# Designing a minibinder for an IS200-like transposase

The target is the transposase IS200-like domain-containing protein from a Blastocatellia bacterium.

Target sequence: MKGDYITFQDRGQPVGYLITFRSYGTWLHGDMRGSVDRNHRRYGTPLLPTSPQREARNCGLLKQSPVLLNSRQRAAVEFSIRETCHIREWSLWTLNIRTNHVHVVISSTSKPEAVLSALKANATRSMRDAGCWDNNLTPWAHGGSKRYLWTEEELASAIAYVQCDQGMPLS

Starting binder sequence: MEETKAKVLEVAENIKNMSKEEAFEKLKEILEEAGLPHASIMAYVFVHVRMKEPGGLTPEQSFDRVMKISQ

The predicted pose of the binder on its target:
């Protein structure tokens, strides 16, 4: 096995990527005191009740409400990821689509930035085509996580992580 | 698929009596005989899932999850 095996590492290519991207506005977990408008006090301004999402909108940080994916939206996202991988001839190992983020394990010769960008753009289009995203704004937070997987064992570990450590798949 | 599942579950029940490498090779052979694509990756995933902390997935739940890969 050792002498007959040629890996992506031998060619400077990873064997796969672990890709994660988040829905818009979901990075706001309850601490707005230190984020954006610590000095936004004015004479006569009443203190507002603290809701992370509400306060961010009140200060103009969010251009839309935080996005939590419903069942129809998650189905459109899954369809898009499977279709993108089929059309681009990328190997889709596994995915897990949550209300506020997406994990995908993929093998591709494309750069991980291109993979992430294509997955997010096509997922937005799929939701619009399915009638469950009806505005011009992106449903996604900027960027995403891209982890290189250099061996079959690392690829398998990432697959196991997505399947087992991220909670039960949502219906 | 039931015969393949039974063979995999037999390995899973005896996995603590095997090295990681022994379990991998046995699972790979079973999955290859069943004609499943990517038998090496699937066998590695199964070993990783089974070697995780106690109180995780049962052997059967692990099998069902692994079989959804690449579908």
């Amino acid at each position: 096995m050792k002498g007959d095996y040629i890996t992506f590492q031998d060619r400077g290519q990873p064997v796969g990527y672990l890709i994660t991207f988040r829905s818009y506005g979901t990075w706001l977990h309850g601490d707005m005191r230190g984020s954006v408008d610590r000095n936004h006090r004015r004479y006569g301004t009443p203190l507002l009740p603290t809701s992370p999402q509400r306060e961010a909108r009140n200060c103009g940080l969010l251009k839309q409400s935080p996005v939590l994916l419903n069942s129809r939206q998650r189905a459109a996202v899954e369809f898009s990821i499977r279709e993108t991988c089929h059309i681009r001839e990328w190997s889709l190992w596994t995915l897990n689509i949550r209300t506020n983020h997406v994990h995908v394990v993929i093998s591709s010769t494309s750069k991980p930035e291109a993979v992430l960008s294509a997955l997010k753009a096509n997922a937005t289009r799929s939701m619009r085509d399915a009638g469950c995203w009806d505005n011009n704004l992106t449903p996604w937070a900027h960027g995403g996580s891209k982890r290189y997987l250099w061996t079959e064992e690392e690829l398998a570990s990432a697959i196991a992580y997505v399947q087992c450590d991220q909670g039960m798949p949502l219906s | 698929m039931e015969e393949t599942k039974a063979k995999v579950l037999e390995v899973a029940e005896n996995i603590k009596n095997m090295s990681k490498e022994e379990a991998f090779e046995k699972l790979k052979e079973i999955l290859e005989e069943a004609g499943l694509p990517h038998a090496s990756i699937m066998a590695y995933v199964f070993v990783h899932v089974r070697m995780k902390e106690p109180g995780g997935l049962t052997p059967e739940q692990s099998f069902d999850r692994v079989m959804k890969i690449s579908q």

Every structure and binding outcome here is a computer prediction, not a measurement.

## The Trp93 patch and the helix 4 edge

Would one expect the p.Glu25Asp/p.Ile41Trp candidate to bind less well than the starting design?

Yes, far weaker binding is predicted. The binder's Glu25 has no stable contact with the target, but its Ile41, on helix 3, nestles against target residues Trp93, Glu152 and Leu155. The candidate cannot be placed reliably on the target. Tryptophan may be too bulky here, although the paired mutations leave the cause uncertain.

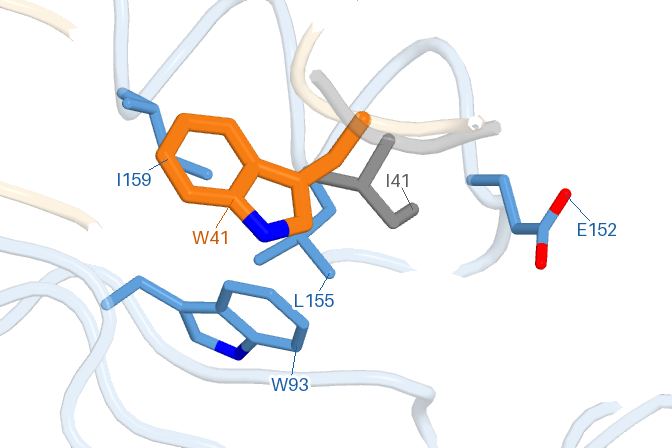
p.Ile41Trp overlaid on the earlier pose, with the old side chain gray, the new one orange, and target Trp93, Glu152, Leu155 and Ile159 blue. Here and below, any dashes link polar atoms that lie close in one sampled model; the text follows the consensus of the predictions, so the two can differ.

In predicted binding, is p.Lys20Ile/p.Arg65Thr an improvement or a regression?

Neither; it performs on par, and the starting design remains the current lead. Binder position 20 stays clear of the target. On helix 4, Arg65 leans on target Gln163 and hydrogen-bonds to its backbone, while threonine keeps only the packing. That bond appears dispensable in this setting.

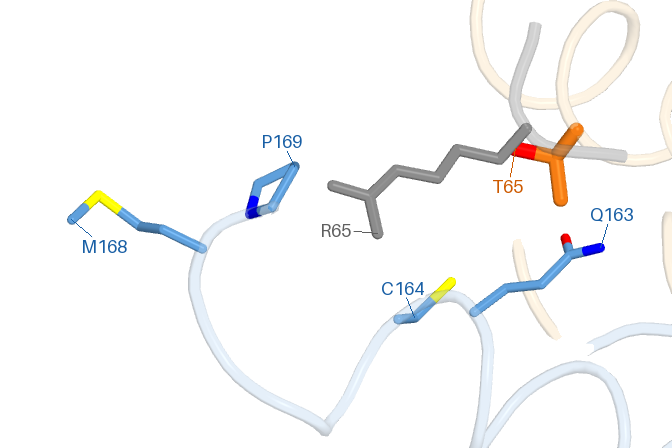
p.Arg65Thr beside target Gln163, Cys164, Met168 and Pro169.

## The central helix and its surroundings

True or false: p.His48Lys would boost predicted affinity.

False; it stays about level, and the mutation is not kept. The binder's His48, on helix 3, rests on target Ala156 and Ser157. Lysine retains both contacts, adding a hydrogen bond to Ser157 and a salt bridge to target Glu153. Such bonds may gain little when water competes for the same groups.

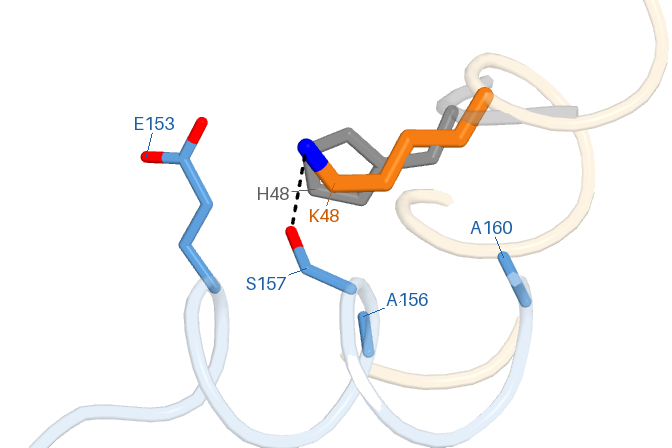
p.His48Lys with target Glu153, Ala156, Ser157 and Ala160.

Is weaker binding predicted for p.Lys26Glu/p.Pro54Met?

No, better binding is predicted, and this candidate becomes the current lead. Binder position 26 makes no lasting contact before or after. In the loop following helix 3, Pro54 also makes none, but methionine reaches target Ala160 and Asp165. Elsewhere, the binder's His48 shifts from Ala156 to Ala160, and its Gln71 meets target Trp93. A flexible, nonpolar side chain covering more surface plausibly explains the gain, though neither mutation is tested alone.

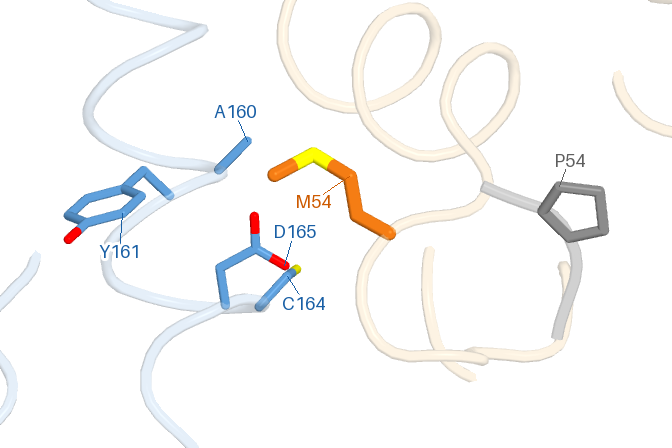
p.Pro54Met near target Ala160, Tyr161, Cys164 and Asp165, with the old binder overlaid on the new pose.

Does p.Leu31Val improve on the current lead or fall behind it?

It falls behind in predicted binding. Neither side chain at this helix 2 position engages the target, yet the binder's Val49 loses target Ala160 and its Gln71 loses Trp93. The effect seems indirect: valine is smaller and less suited to helices, so it may unsettle the fold.

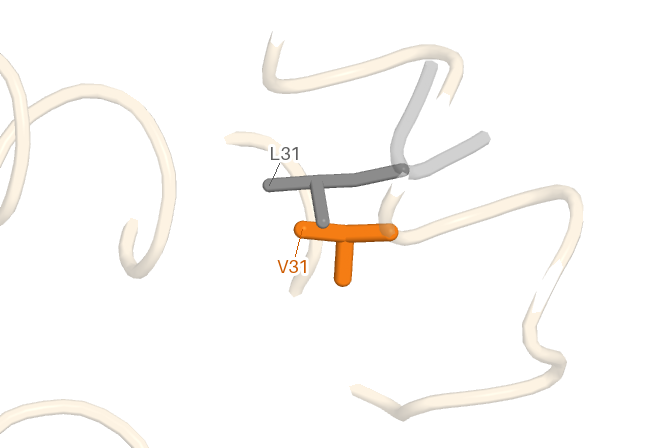
p.Leu31Val, with no target residue close enough to draw.

## Around Gln163, the binder's tail and its loop

True or false: p.Arg65Tyr would raise computed affinity.

False; predicted affinity goes down. Tyrosine trades the binder's hydrogen bond to the target's Gln163 backbone for one to the Ile159 backbone, and presses against both residues. Meanwhile, binder Val45 and Val49 lose target Ala160, and Met54 loses Asp165. The ring may win its contacts by displacing helix 3.

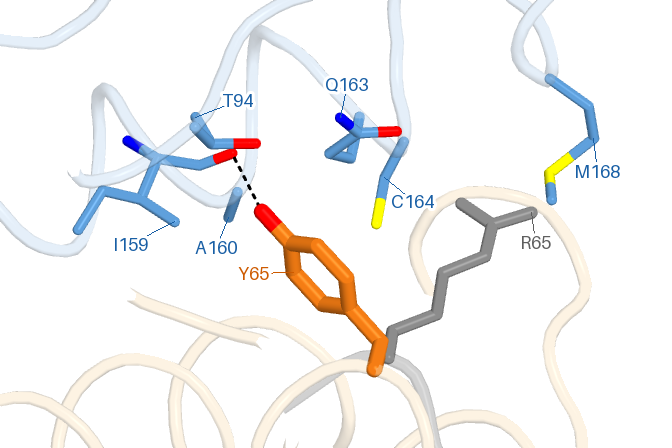
p.Arg65Tyr among target Thr94, Ile159, Ala160, Gln163 and Cys164.

Would one expect p.Arg65Asp to bind less well than the current lead?

Yes, much weaker binding is predicted. Aspartate only grazes target Gln163 and loses the backbone bond. Binder Met54 leaves target Ala160 and Gln71 leaves Trp93, although Ser40 gains a hydrogen bond to target Glu152. Since threonine is tolerated without the Gln163 bond, negative charge near the target's backbone oxygens and Asp165 is a likelier problem than short length.

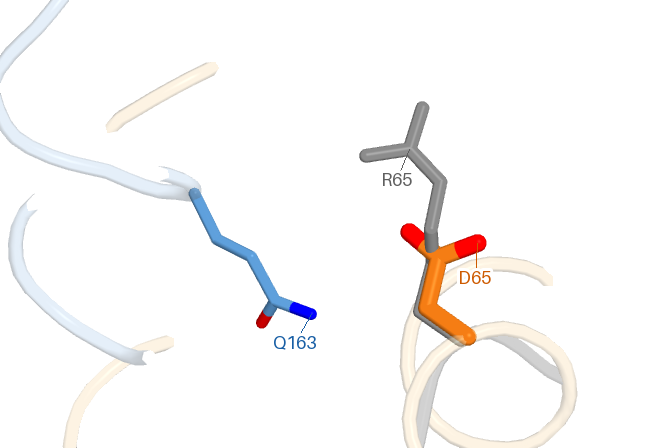
p.Arg65Asp beside target Gln163, with the old binder overlaid on the new pose.

Is p.Gln71Phe a step forward or back?

A step back in predicted binding. The binder's last residue lies against target Trp93 as either glutamine or phenylalanine, and its Arg65 even gains a contact with target Cys164. Pairing aromatic rings is often favorable, and the contacts do not explain this loss.

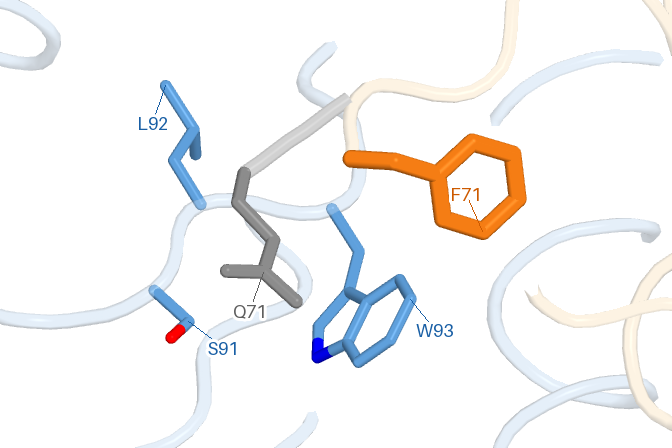
p.Gln71Phe beside target Ser91, Leu92 and Trp93.

True or false: p.Glu53Lys/p.Met54Lys would strengthen modelled binding.

False; binding is predicted to weaken. Neither lysine in the binder's loop finds a steady partner, so the Met54 contacts with target Ala160 and Asp165 vanish. Binder Leu57 also leaves target Cys164, and Gln71 leaves Trp93. Lost nonpolar coverage is a plausible cause, but the charge reversal at 53 may contribute.

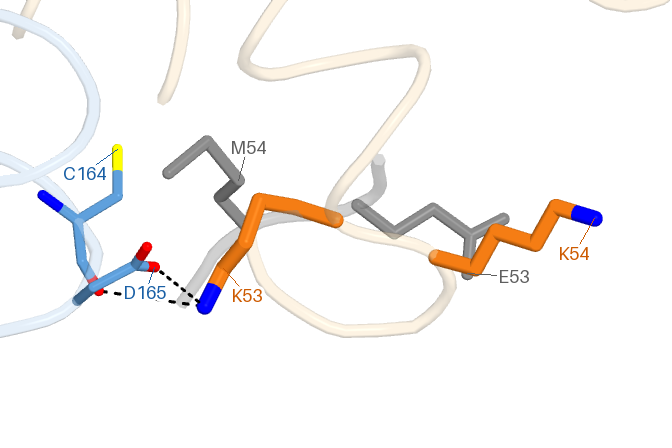
p.Glu53Lys/p.Met54Lys near target Cys164 and Asp165, with the old binder overlaid on the new pose.

## The surface from Trp93 to Ala160

Would one expect poorer binding from p.Ser40Ala/p.Ile69Gln?

Yes, poorer binding is predicted. Alanine removes binder Ser40's faint contact with target Glu152. In the binder's tail, Ile69 spans target Trp93 and Ile159, whereas glutamine turns to Gln163. Binder Met42 picks up Trp93 as Gln71 loses it. A polar amide probably suits this hydrophobic patch poorly, though its effect is not isolated.

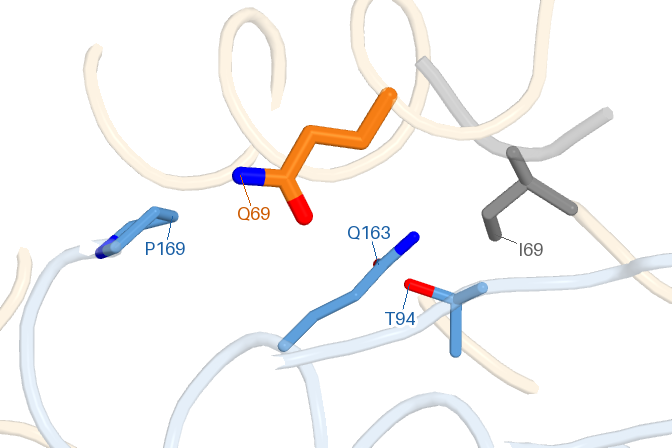
p.Ile69Gln near target Thr94, Gln163 and Pro169, with the old binder overlaid on the new pose.

For computed binding, is p.Tyr44Ile/p.Ile69Val an improvement or a regression?

A predicted regression. On helix 3, the binder's Tyr44 covers target Glu152, Glu153 and Ala156, but isoleucine reaches only Ala156. Binder Val69 keeps target Trp93 and loses Ile159, and binder residues His48, Met54 and Gln71 shed contacts too. Both mutations shorten the binder's reach, so either could be responsible.

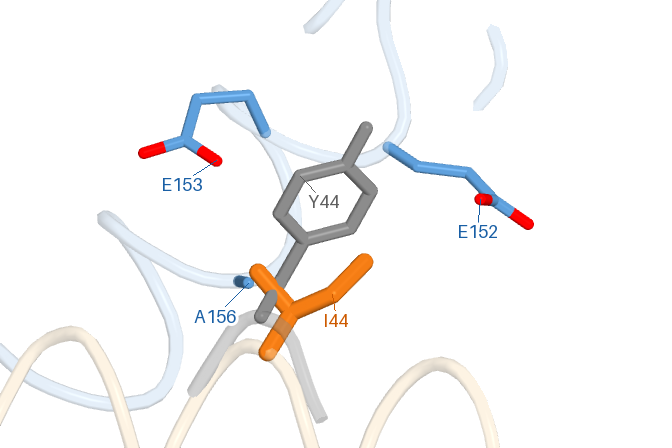
p.Tyr44Ile facing target Glu152, Glu153 and Ala156.

True or false: p.Lys20Pro/p.Val45Leu would increase modelled affinity.

False; predicted affinity drops sharply, and no dependable bound arrangement emerges. In the current lead, binder Lys20 forms a salt bridge with target Glu153, and Val45 fits against target Ala156, Ile159 and Ala160. Proline removes the charge and could distort helix 2, while leucine could crowd a close fit. The two effects cannot be separated.

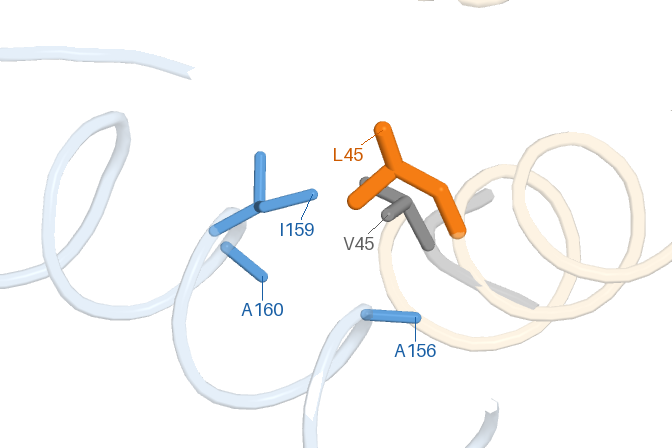
p.Val45Leu against target Ala156, Ile159 and Ala160.

## The end of the target helix

Would one expect p.Met54Arg/p.Arg65Lys to bind less well than the current lead?

Yes, weaker binding is predicted. Binder Arg54 forms a salt bridge with target Asp165 but gives up Ala160. Binder Lys65 still hydrogen-bonds to the target's Gln163 backbone and also packs against that residue. Like the candidate carrying Lys54, this suggests that charge cannot replace methionine's nonpolar contact, although both carry a second mutation.

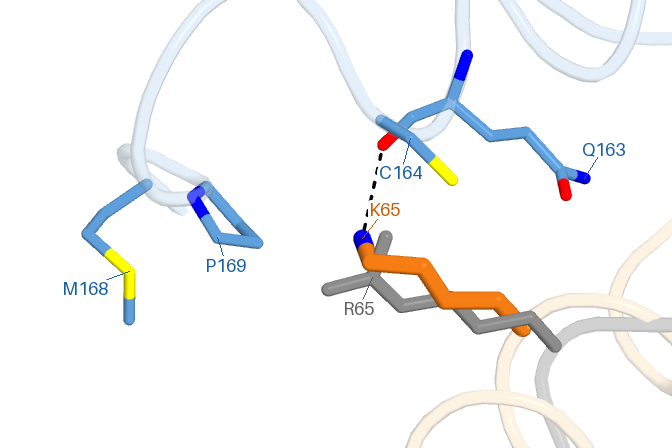
p.Arg65Lys beside target Gln163, Cys164, Met168 and Pro169.

Does p.Val66His help or hurt computed binding?

It is predicted to hurt. On helix 4, the binder's Val66 just brushes target Gln163, while histidine packs against it and adds a hydrogen bond. However, binder Val45, Met54 and Leu57 lose target Ala160, Asp165 and Cys164, respectively. As with Tyr65, a ring at this edge may disturb the fit elsewhere.

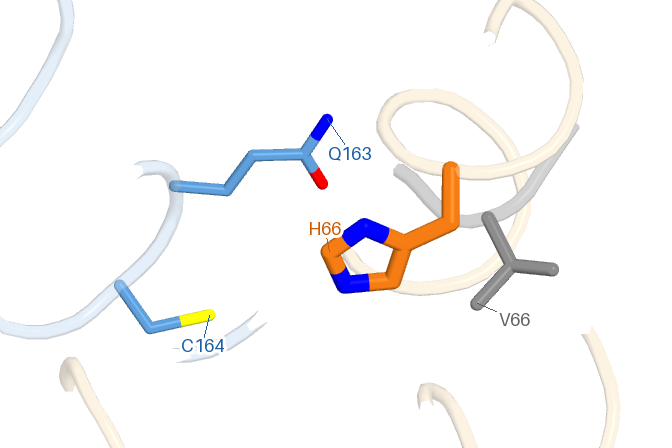
p.Val66His next to target Gln163 and Cys164.

## The Glu152 end and the face of helix 3

True or false: p.Ile41Glu would tighten modelled binding.

False; predicted affinity falls steeply. The binder's glutamate still touches target Trp93, but loses the packing on Leu155 and Glu152 and sits near the latter's negative charge. Binder Ile69 and Gln71 lose Trp93 as well, and His48 loses target Ala160. This single mutation shows that position 41 matters, probably through both charge repulsion and lost hydrophobic contact.

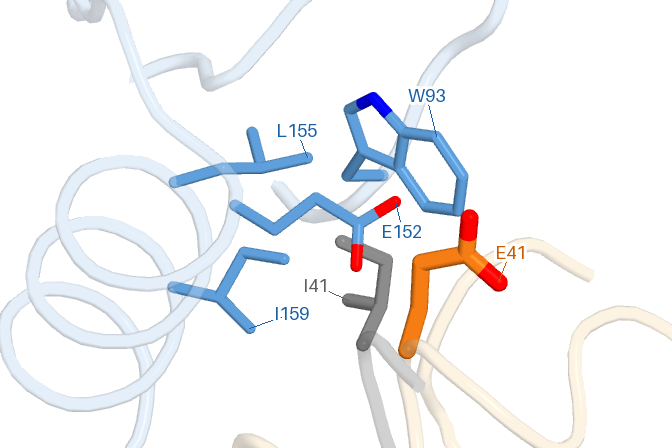
p.Ile41Glu among target Trp93, Glu152, Leu155 and Ile159.

Is weaker binding predicted for p.Ser40Val?

No, comparable binding is expected, and the current lead stands. Serine and valine at this binder position both skim target Glu152, and binder Gln71 loses target Trp93 without evident cost. The hydroxyl at 40 appears unnecessary here.

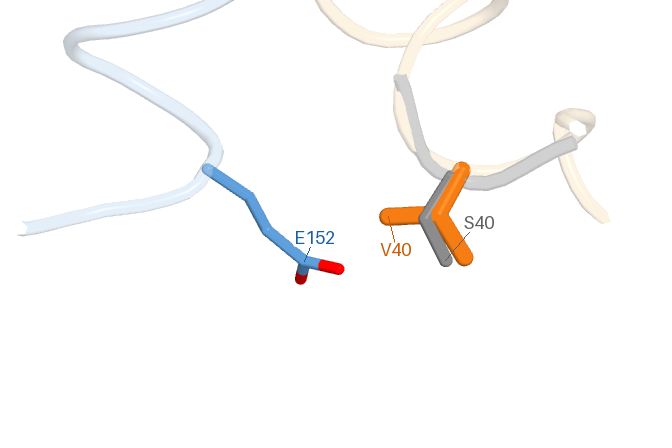
p.Ser40Val beside target Glu152.

Is p.Val49Met/p.Lys52Asn an improvement or a regression?

A predicted improvement, and it becomes the current lead. The binder's Met49 keeps valine's contacts with target Ala160 and Cys164 and extends to Gln163. Binder Lys52, which pairs with target Asp165 in the starting design, has no stable partner by this stage, and neither does asparagine. Binder Met54, Leu57 and Gln71 lose target Asp165, Cys164 and Trp93, respectively. Methionine's reach may outweigh those losses, but a contribution from Asn52 cannot be excluded.

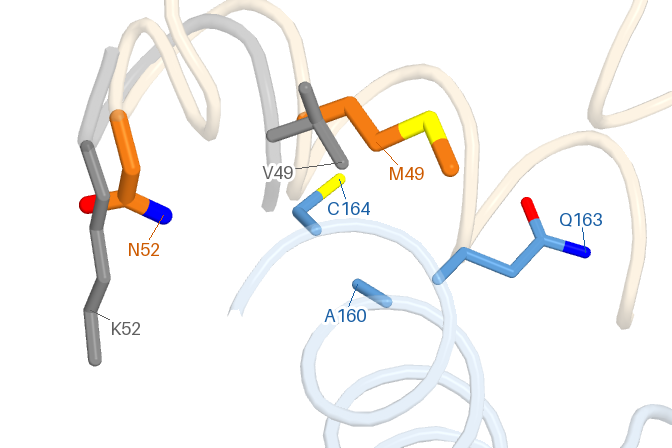
p.Val49Met/p.Lys52Asn with target Ala160, Gln163 and Cys164.

True or false: p.Tyr44Arg would boost computed affinity.

True; predicted affinity goes up, and the mutation is kept. The binder's Tyr44 lies across target Glu152, Glu153 and Ala156. Arginine gives up Ala156, still packs against Glu152, and forms salt bridges with both glutamates. A long, positive side chain seems to match this acidic pair better than an uncharged ring does.

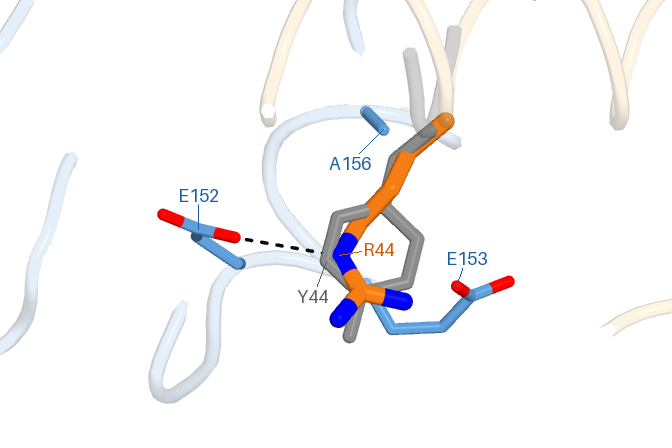
p.Tyr44Arg facing target Glu152, Glu153 and Ala156.

## What the target wants from a binder

The best design is p.Lys26Glu/p.Tyr44Arg/p.Val49Met/p.Lys52Asn/p.Pro54Met. It is predicted to bind far better than the starting design, with a confidently modelled interface.

Final binder sequence: MEETKAKVLEVAENIKNMSKEEAFEELKEILEEAGLPHASIMARVFVHMRMNEMGGLTPEQSFDRVMKISQ

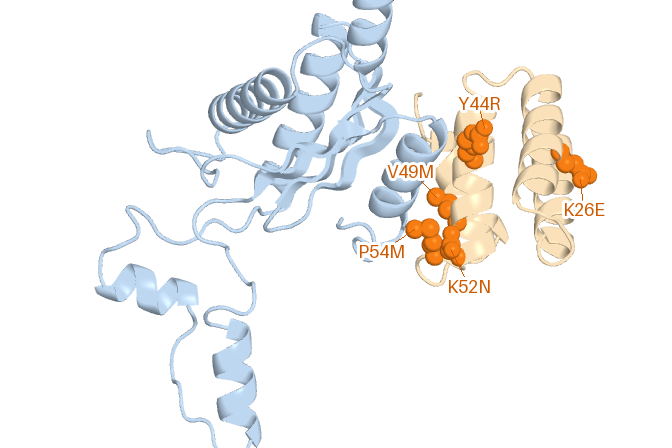
The final complex, with the target pale blue, the binder pale orange, and side chains that differ from the start as orange spheres.

The predictions favor a close-fitting hydrophobic center on binder helix 3: Ile41 against target Trp93 and Leu155, and Val45 against target Ala156, Ile159 and Ala160. In the binder's tail, Ile69 covers target Ile159, while Ser70 forms a backbone hydrogen bond with target Trp93. Flexible methionines at binder positions 49 and 54 appear to suit target Ala160 and Cys164, although each arrives with a second mutation.

Positive charge is favored at binder position 44, facing target Glu152 and Glu153, with the binder's Lys20 also reaching Glu153. Binder Arg65 holds target Gln163, though threonine appears tolerated there, as do valine at 40 and lysine at 48.

The predictions argue against acidic residues at binder positions 41 and 65, rings at 65, 66 and 71, and valine in place of Leu31. Paired mutations also caution against enlarging 41 or 45, charging 54, or making 69 shorter or polar. Added hydrogen bonds and salt bridges do not reliably help, particularly when existing packing is lost along the way.